The target is a DUF2147 domain-containing protein from Pirellulaceae.

Target sequence: MVRLAVALACVVTLLGSNAYAEAAPPDLAGKYQCVGTSDAGGKYVGEVIVQKVNKGYRITWVVGKTKYDGIGFVDEDRLSVAWTLNTPKGVAIGVVSYKIKENGTLVGKWTDPSLKGIYDETLVPIVENRLI

Starting minibinder: QTLEEYIKELKSNVDNAPPEKKDEATAKYNFGLQAYNSIMEGMQVDDDEIEAFFTPEEVKKIRKLIEDLKKNSPKYLRKRKEEEKEYKKRFLQ

Modelled complex:
């Protein structure tokens, strides 16, 4: 039993080293539809483009007529993002942390410079017509 | 009613929506389609936060349709059972 378990562990370990040691980081690049709520109580819908850049990601949101830009990186099952918005008085900054789900959905919590609350935003991958 | 039939209604709502409602209708349709495709591939569906764009009545409806599809999808059931076995082997032995 122990000798058989050691042999199986060696085989599993070799496969584990190639398949289990670290799941390849998911490729988050693509288009998403964002949905969320703000402190004004309003719901919003927008589009998001996530681009892989070197070891990180560049994220662009368009919500209504407002464009946000961000950078982020993946740690385990989270995409951590700093975003910016140009305003007449300068650059506003904020953060969002997304949990990466098995089906590619990104479930996020964000805040802004007011720090009045932590709000929800979900990014749902846009399914291209070419694939099921 | 099936999830696939409900998705067709959501698509029709997108096609017929006035401009000011088209984004919300599209979000509902995209979620429905993503949920369907996920189940057909044996992946979990994340339906947290859908009340941001579905009404409470719609949330109740689509969650029921999603559960119905899961129960009738052998690939989904098989993959979820396989994932449970793999979790137990890695973390509970």
């Amino acid at each position: 039993m122990v000798r058989l378990a050691v042999a199986l562990a060696c085989v599993v370990t070799l496969l584990g080293s190639n398949a289990y040691a670290e799941a390849a980081p998911p490729d988050l690049a693509g288009k998403y539809q964002c949905v969320g709520t703000s402190d004004a109580g309003g719901k919003y819908v927008g589009e998001v483009i996530v681009q892989k850049v070197n070891k990180g990601y560049r994220i662009t949101w368009v919500v209504g007529k407002t464009k946000y830009d961000g950078i982020g990186f993946v740690d385990e099952d989270r995409l951590s993002v700093a975003w910016t918005l140009n305003t007449p008085k300068g650059v506003a900054i904020g953060v969002v942390s997304y949990k990466i789900k098995e089906n590619g959905t990104l479930v996020g919590k964000w805040t802004d410079p007011s720090l009045k609350g932590i709000y929800d935003e979900t990014l749902v991958p846009i399914v291209e017509n070419r694939l099921i | 009613q099936t999830l696939e039939e409900y998705i067709k209604e959501l698509k029709s709502n997108v096609d017929n929506a006035p401009p000011e409602k088209k984004d919300e209708a599209t979000a509902k349709y995209n979620f429905g389609l993503q949920a369907y495709n996920s189940i057909m591939e044996g992946m979990q569906v994340d339906d947290d936060e859908i009340e941001a764009f579905f009404t409470p009545e719609e949330v109740k409806k689509i969650r029921k349709l999603i559960e119905d599809l899961k129960k009738n999808s052998p690939k989904y059931l098989r993959k979820r059972k396989e994932e449970e076995k793999e979790y137990k082997k890695r973390f509970l032995q």

Every structure and every change in binding described here is computed, not measured.

The first candidate is D23A, in the binder's second helix, where D23 only grazes target Q33 and V45. Its predicted binding is likely equal to that of the starting design, which is kept. Alanine makes the same faint contacts, suggesting that the aspartate contributes little.

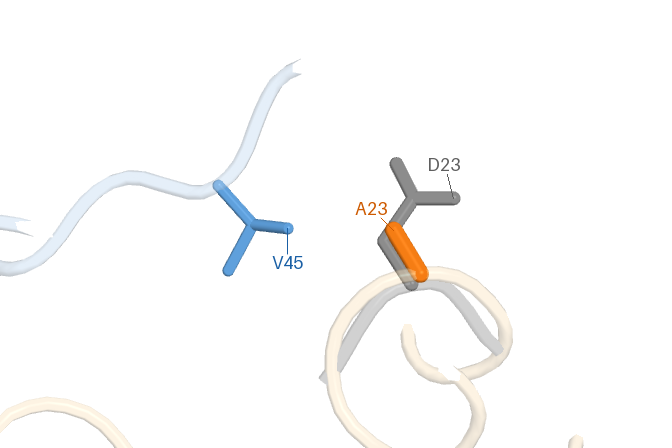
D23A beside target V45, with the old side chain in gray, the new one in orange and the target in blue. Here and below, any dashes link polar atoms that lie close in one sampled model; the text follows the consensus of the predictions, so the two can differ.

Further along that helix come L33Q and N37H. Binder L33 rests on target V127, which N37 hardly reaches. The pair is a large predicted improvement and becomes the best design so far. Binder Q33 now lies against target L131, H37 against target V127 and R130, and binder D48 gains a salt bridge to target K101. A broader hold on the target's C-terminal tail may explain the gain, though neither mutation can be credited alone.

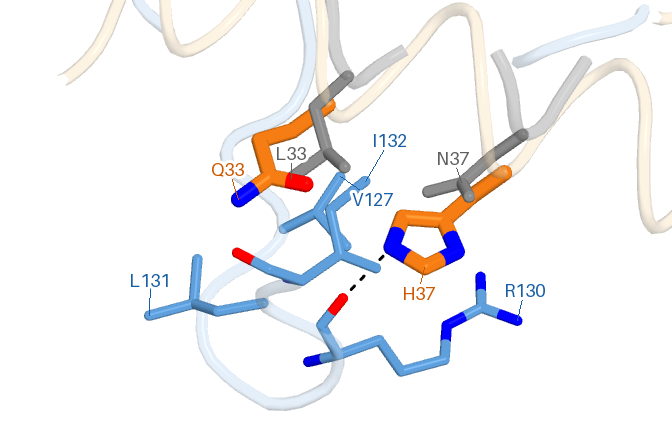
L33Q and N37H with target V127, R130, L131 and I132.

Next, D23M is paired with R90K. Binder D23 now leans on target V45, while R90, in the fifth helix, brushes target Y20. Predicted affinity probably does not differ, and neither mutation is kept. Methionine extends to target G46 and lysine finds no lasting partner, so both contacts appear marginal.

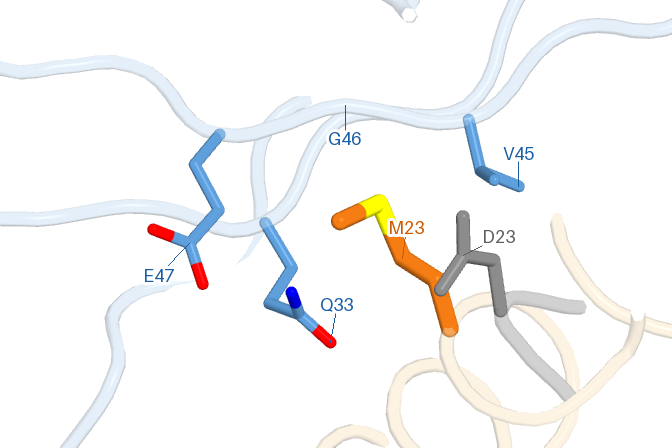
D23M with target Q33, V45, G46 and E47.

D23E lengthens the binder's acid resting on target V45 by one carbon. The modelled interface is much worse than that of the best design so far. Glutamate still touches V45, but binder D48 loses target K101 and V107. Since alanine and methionine are tolerated, the combination of reach and negative charge may be at fault, although the local contacts do not explain it.

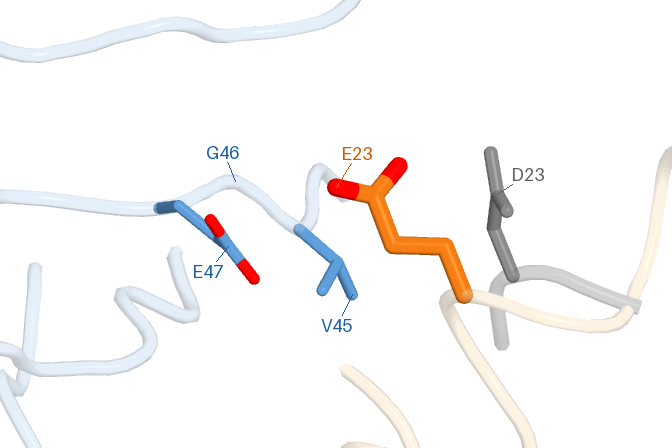
D23E with target V45, G46 and E47.

One turn along, A27H enlarges a binder alanine that sits against target Q33. This is a large predicted regression. Histidine hydrogen-bonds to that glutamine and reaches target V35, but binder Q34 loses its bond to the backbone of target N103, and the D48 salt bridge breaks. The ring may be too bulky to let the helix settle as before.

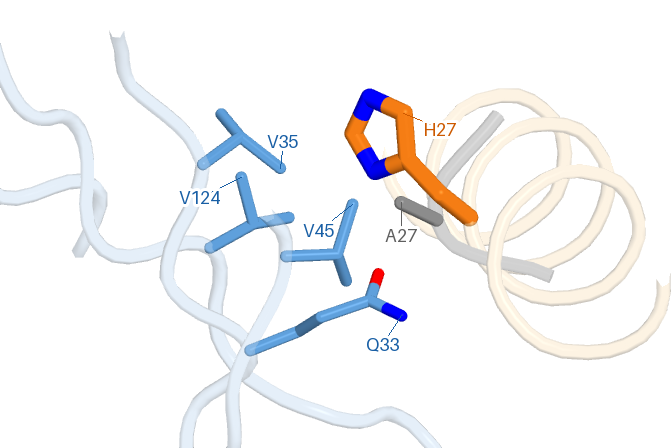
A27H with target Q33, V35, V45 and V124.

Q34L replaces a second-helix glutamine that bonds to the backbone of target N103 and lies against target V124, P125 and V127. The prediction shows probably no real difference, so glutamine stays. Leucine keeps only the two valines, and nonpolar packing perhaps makes up for the missing hydrogen bond.

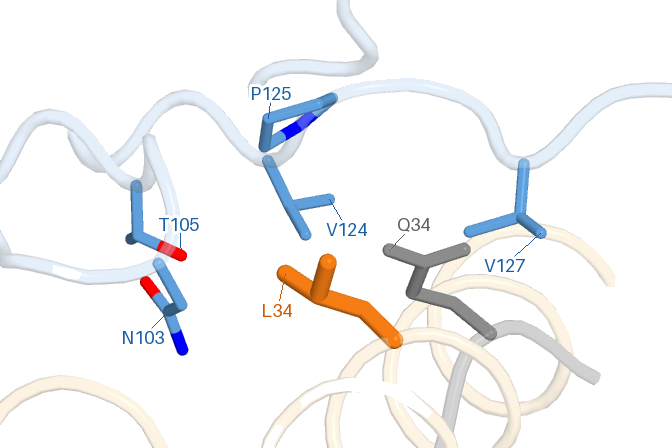
Q34L with target N103, T105, V124, P125 and V127.

The next candidate combines D48Y and R90W. Binder D48, in the third helix, pairs with target K101 and touches V107, while R90 skims target Y20. Computed binding is likely worse than for the best design so far. Tyrosine keeps V107 but offers K101 only a neutral hydrogen bond, and tryptophan makes no stable contact. Losing the charge pair may matter, but the two effects are not separated.

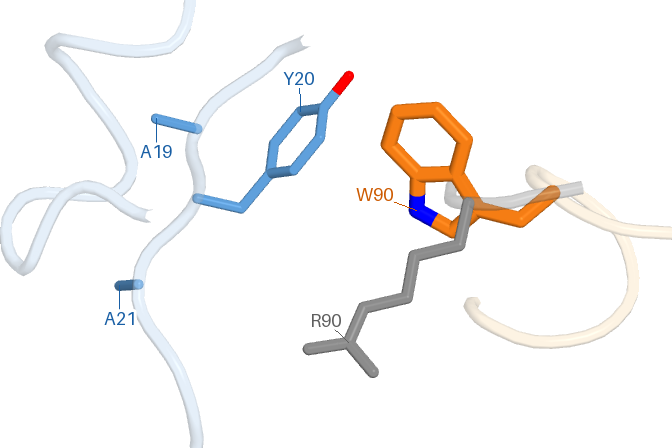
R90W with target A19, Y20 and A21.

Q33E and E41A both alter the binder's second helix, where Q33 rests on target L131 and E41 has no regular partner. The predicted result is a large step back. The binder shifts position: its E33 contacts target V127, R130 and L131, and A41 remains unengaged, while binder D48 and E49 both leave target K101. Contact with the tail seems to come at the expense of the lysine, though either mutation could be responsible.

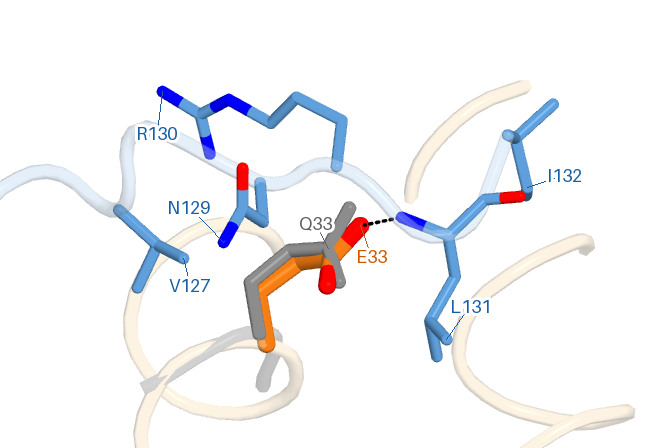
Q33E with target V127, N129, R130, L131 and I132, the old binder overlaid on the new pose.

D48Q, on its own, removes the binder charge that meets target K101 beside V107. The prediction is a probable loss in affinity. Glutamine forms no salt bridge and scarcely reaches V107, and neighboring binder E49 also lets go of K101. The cost plausibly comes from giving up both charge pairing and packing.

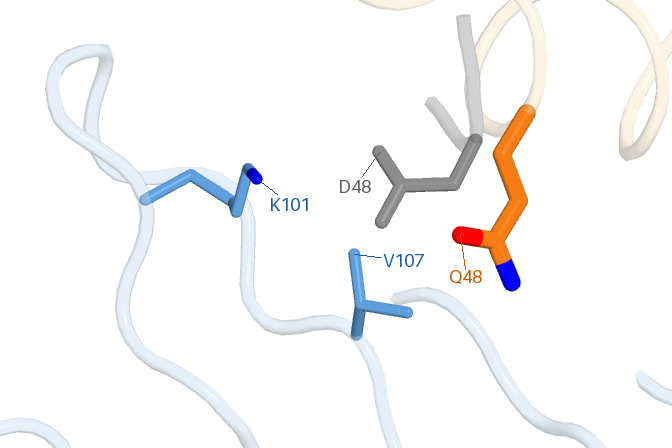
D48Q with target K101 and V107.

E41D shortens the second-helix glutamate that has no consistent target contact. The predicted interface is likely better, making this the best design so far. Aspartate forms a salt bridge with target R130, and binder N30 and Q33 gain contacts with target V127. The shorter, less flexible side chain probably holds its charge where the arginine can meet it.

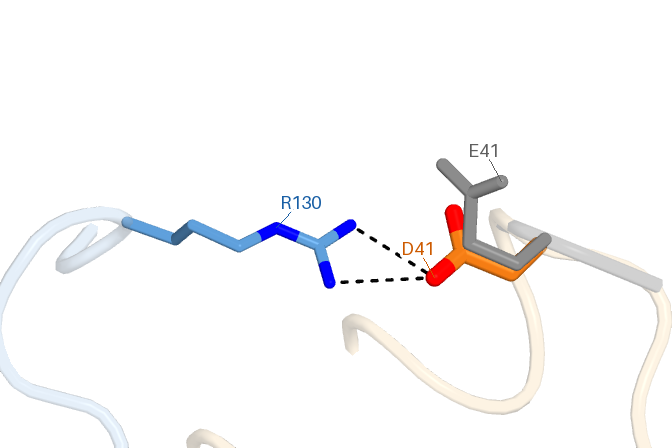
E41D with target R130.

Q34H returns to the binder glutamine between target N103 and V124, P125 and V127. It is a predicted improvement on the best design so far and is carried forward. Histidine hydrogen-bonds to target N103 and T105 while lying against V124 and P125. Its ring seems to suit this partly polar patch by combining packing with hydrogen bonds, which leucine cannot do.

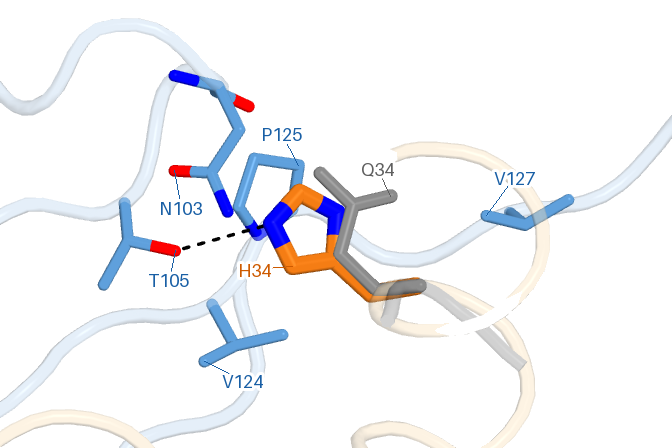
Q34H with target N103, T105, V124, P125 and V127.

F31M and E83I follow. Binder F31 contacts target V124, and E83, in the fifth helix, sits near the like charge of target E102. There is probably no real change in predicted affinity, and both are set aside. Methionine keeps V124, while isoleucine hardly meets E102. Any repulsion there may be weak, or its relief offset as binder Q33 and H37 lose target V127.

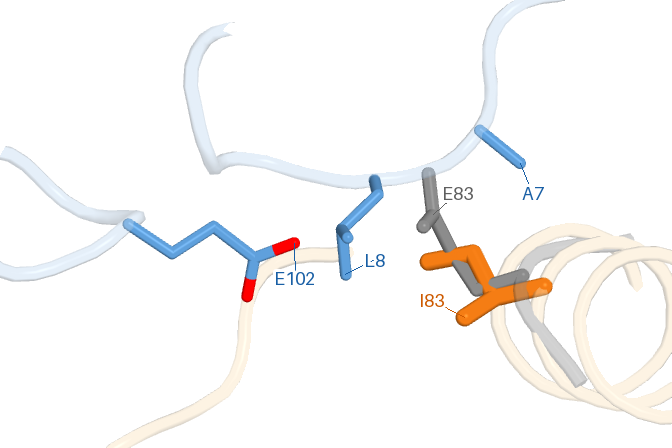
E83I with target A7, L8 and E102, the old binder overlaid on the new pose.

D48L and E49A remove two acids from the binder's third helix. D48 pairs with target K101, while E49 touches that lysine and hydrogen-bonds to target N103 and T105. Modelled binding is likely level with the best design so far, which stands. Leucine rests on target V107, and alanine grazes target T105 and T122. Nonpolar packing and new bonds from binder N30 to the target backbone may compensate, so the salt bridge appears dispensable in this combination.

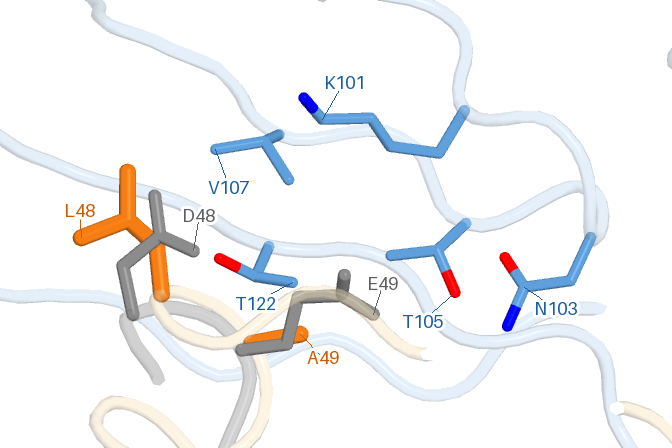
E49A and D48L with target K101, N103, T105, V107 and T122.

F53M replaces a third-helix ring spanning target Q33, V35, T122 and V124. The prediction registers no change, and phenylalanine is retained. Methionine holds only V35, which may be enough, though binder N30 again gains bonds to the target backbone that could mask a cost.

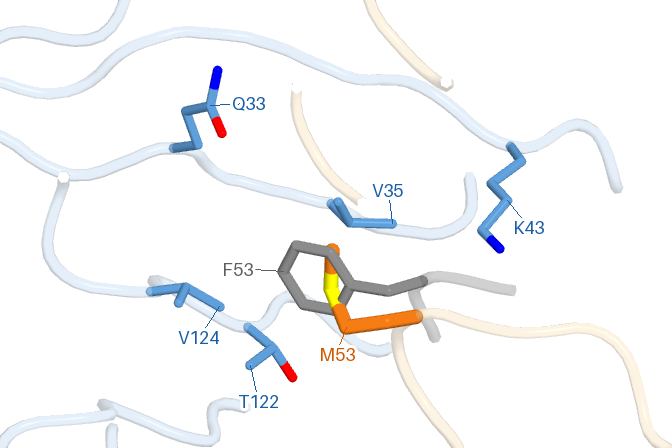
F53M with target Q33, V35, K43, T122 and V124.

M43K and D46G lie in the loop between the binder's second and third helices. M43 leans on target E102 and N103, and D46 pairs with target K101. Computed affinity is probably unchanged, so neither is adopted. Lysine packs much as methionine does, without a salt bridge to E102, and glycine loses touch with the target. Binder D48 may supply enough charge for K101 without D46.

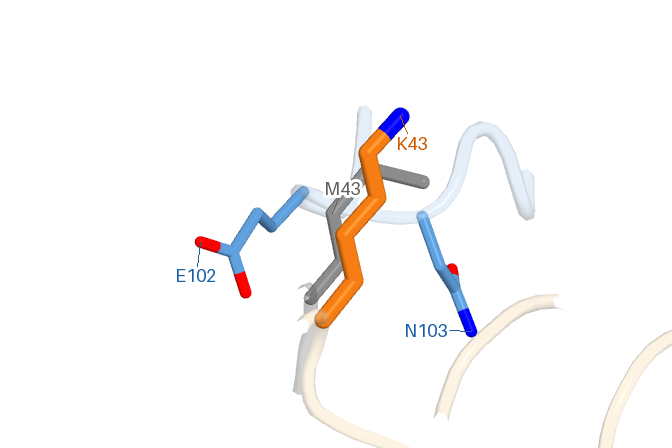
M43K with target E102 and N103.

In the same loop, V45A trims a binder valine that just reaches target N103. The predicted interface likely equals that of the best design so far, and valine stays. The backbone at binder A45 bonds to target K101, but the side chain appears to matter little.

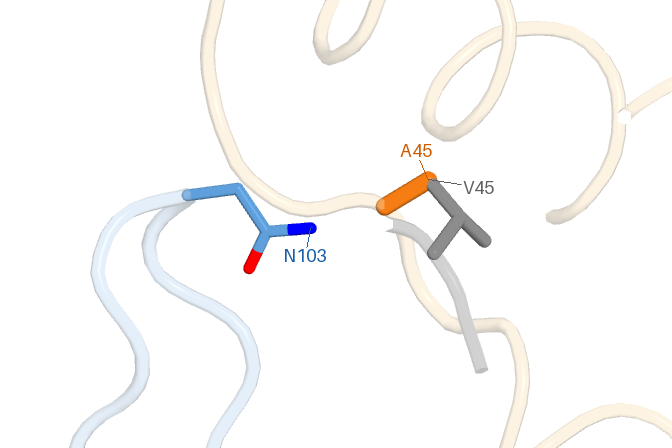
V45A with target N103.

The best design overall carries L33Q, Q34H, N37H and E41D, and is predicted to bind far better than the start, with a confidently modelled interface.

Final minibinder: QTLEEYIKELKSNVDNAPPEKKDEATAKYNFGQHAYHSIMDGMQVDDDEIEAFFTPEEVKKIRKLIEDLKKNSPKYLRKRKEEEKEYKKRFLQ

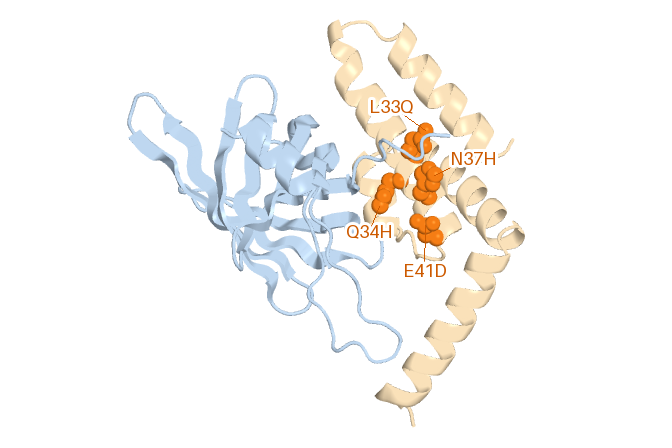
The final complex, with the target in pale blue, the binder in pale orange and the side chains that differ from the start as orange spheres.

The predictions favor a binder whose second helix engages both the target's C-terminal tail and the patch around target N103. Binder Q33 and H37 together supply polar side chains that also pack along the tail, from V127 to I132. Binder position 41 does best with a short acid facing target R130, and position 34 with a histidine that bonds to target N103 and T105 while covering V124 and P125. In the third helix, an aspartate at 48 suits target K101, although leucine is tolerated alongside E49A, and methionine can stand in for F53 over target V35.

The predictions argue against a bulky histidine at binder position 27, glutamate at 23, glutamine at 48, and the pairs Q33E with E41A and D48Y with R90W. All of these cost the salt bridge between binder D48 and target K101, even when they add contacts elsewhere, so a new contact is best judged by what the rest of the interface keeps.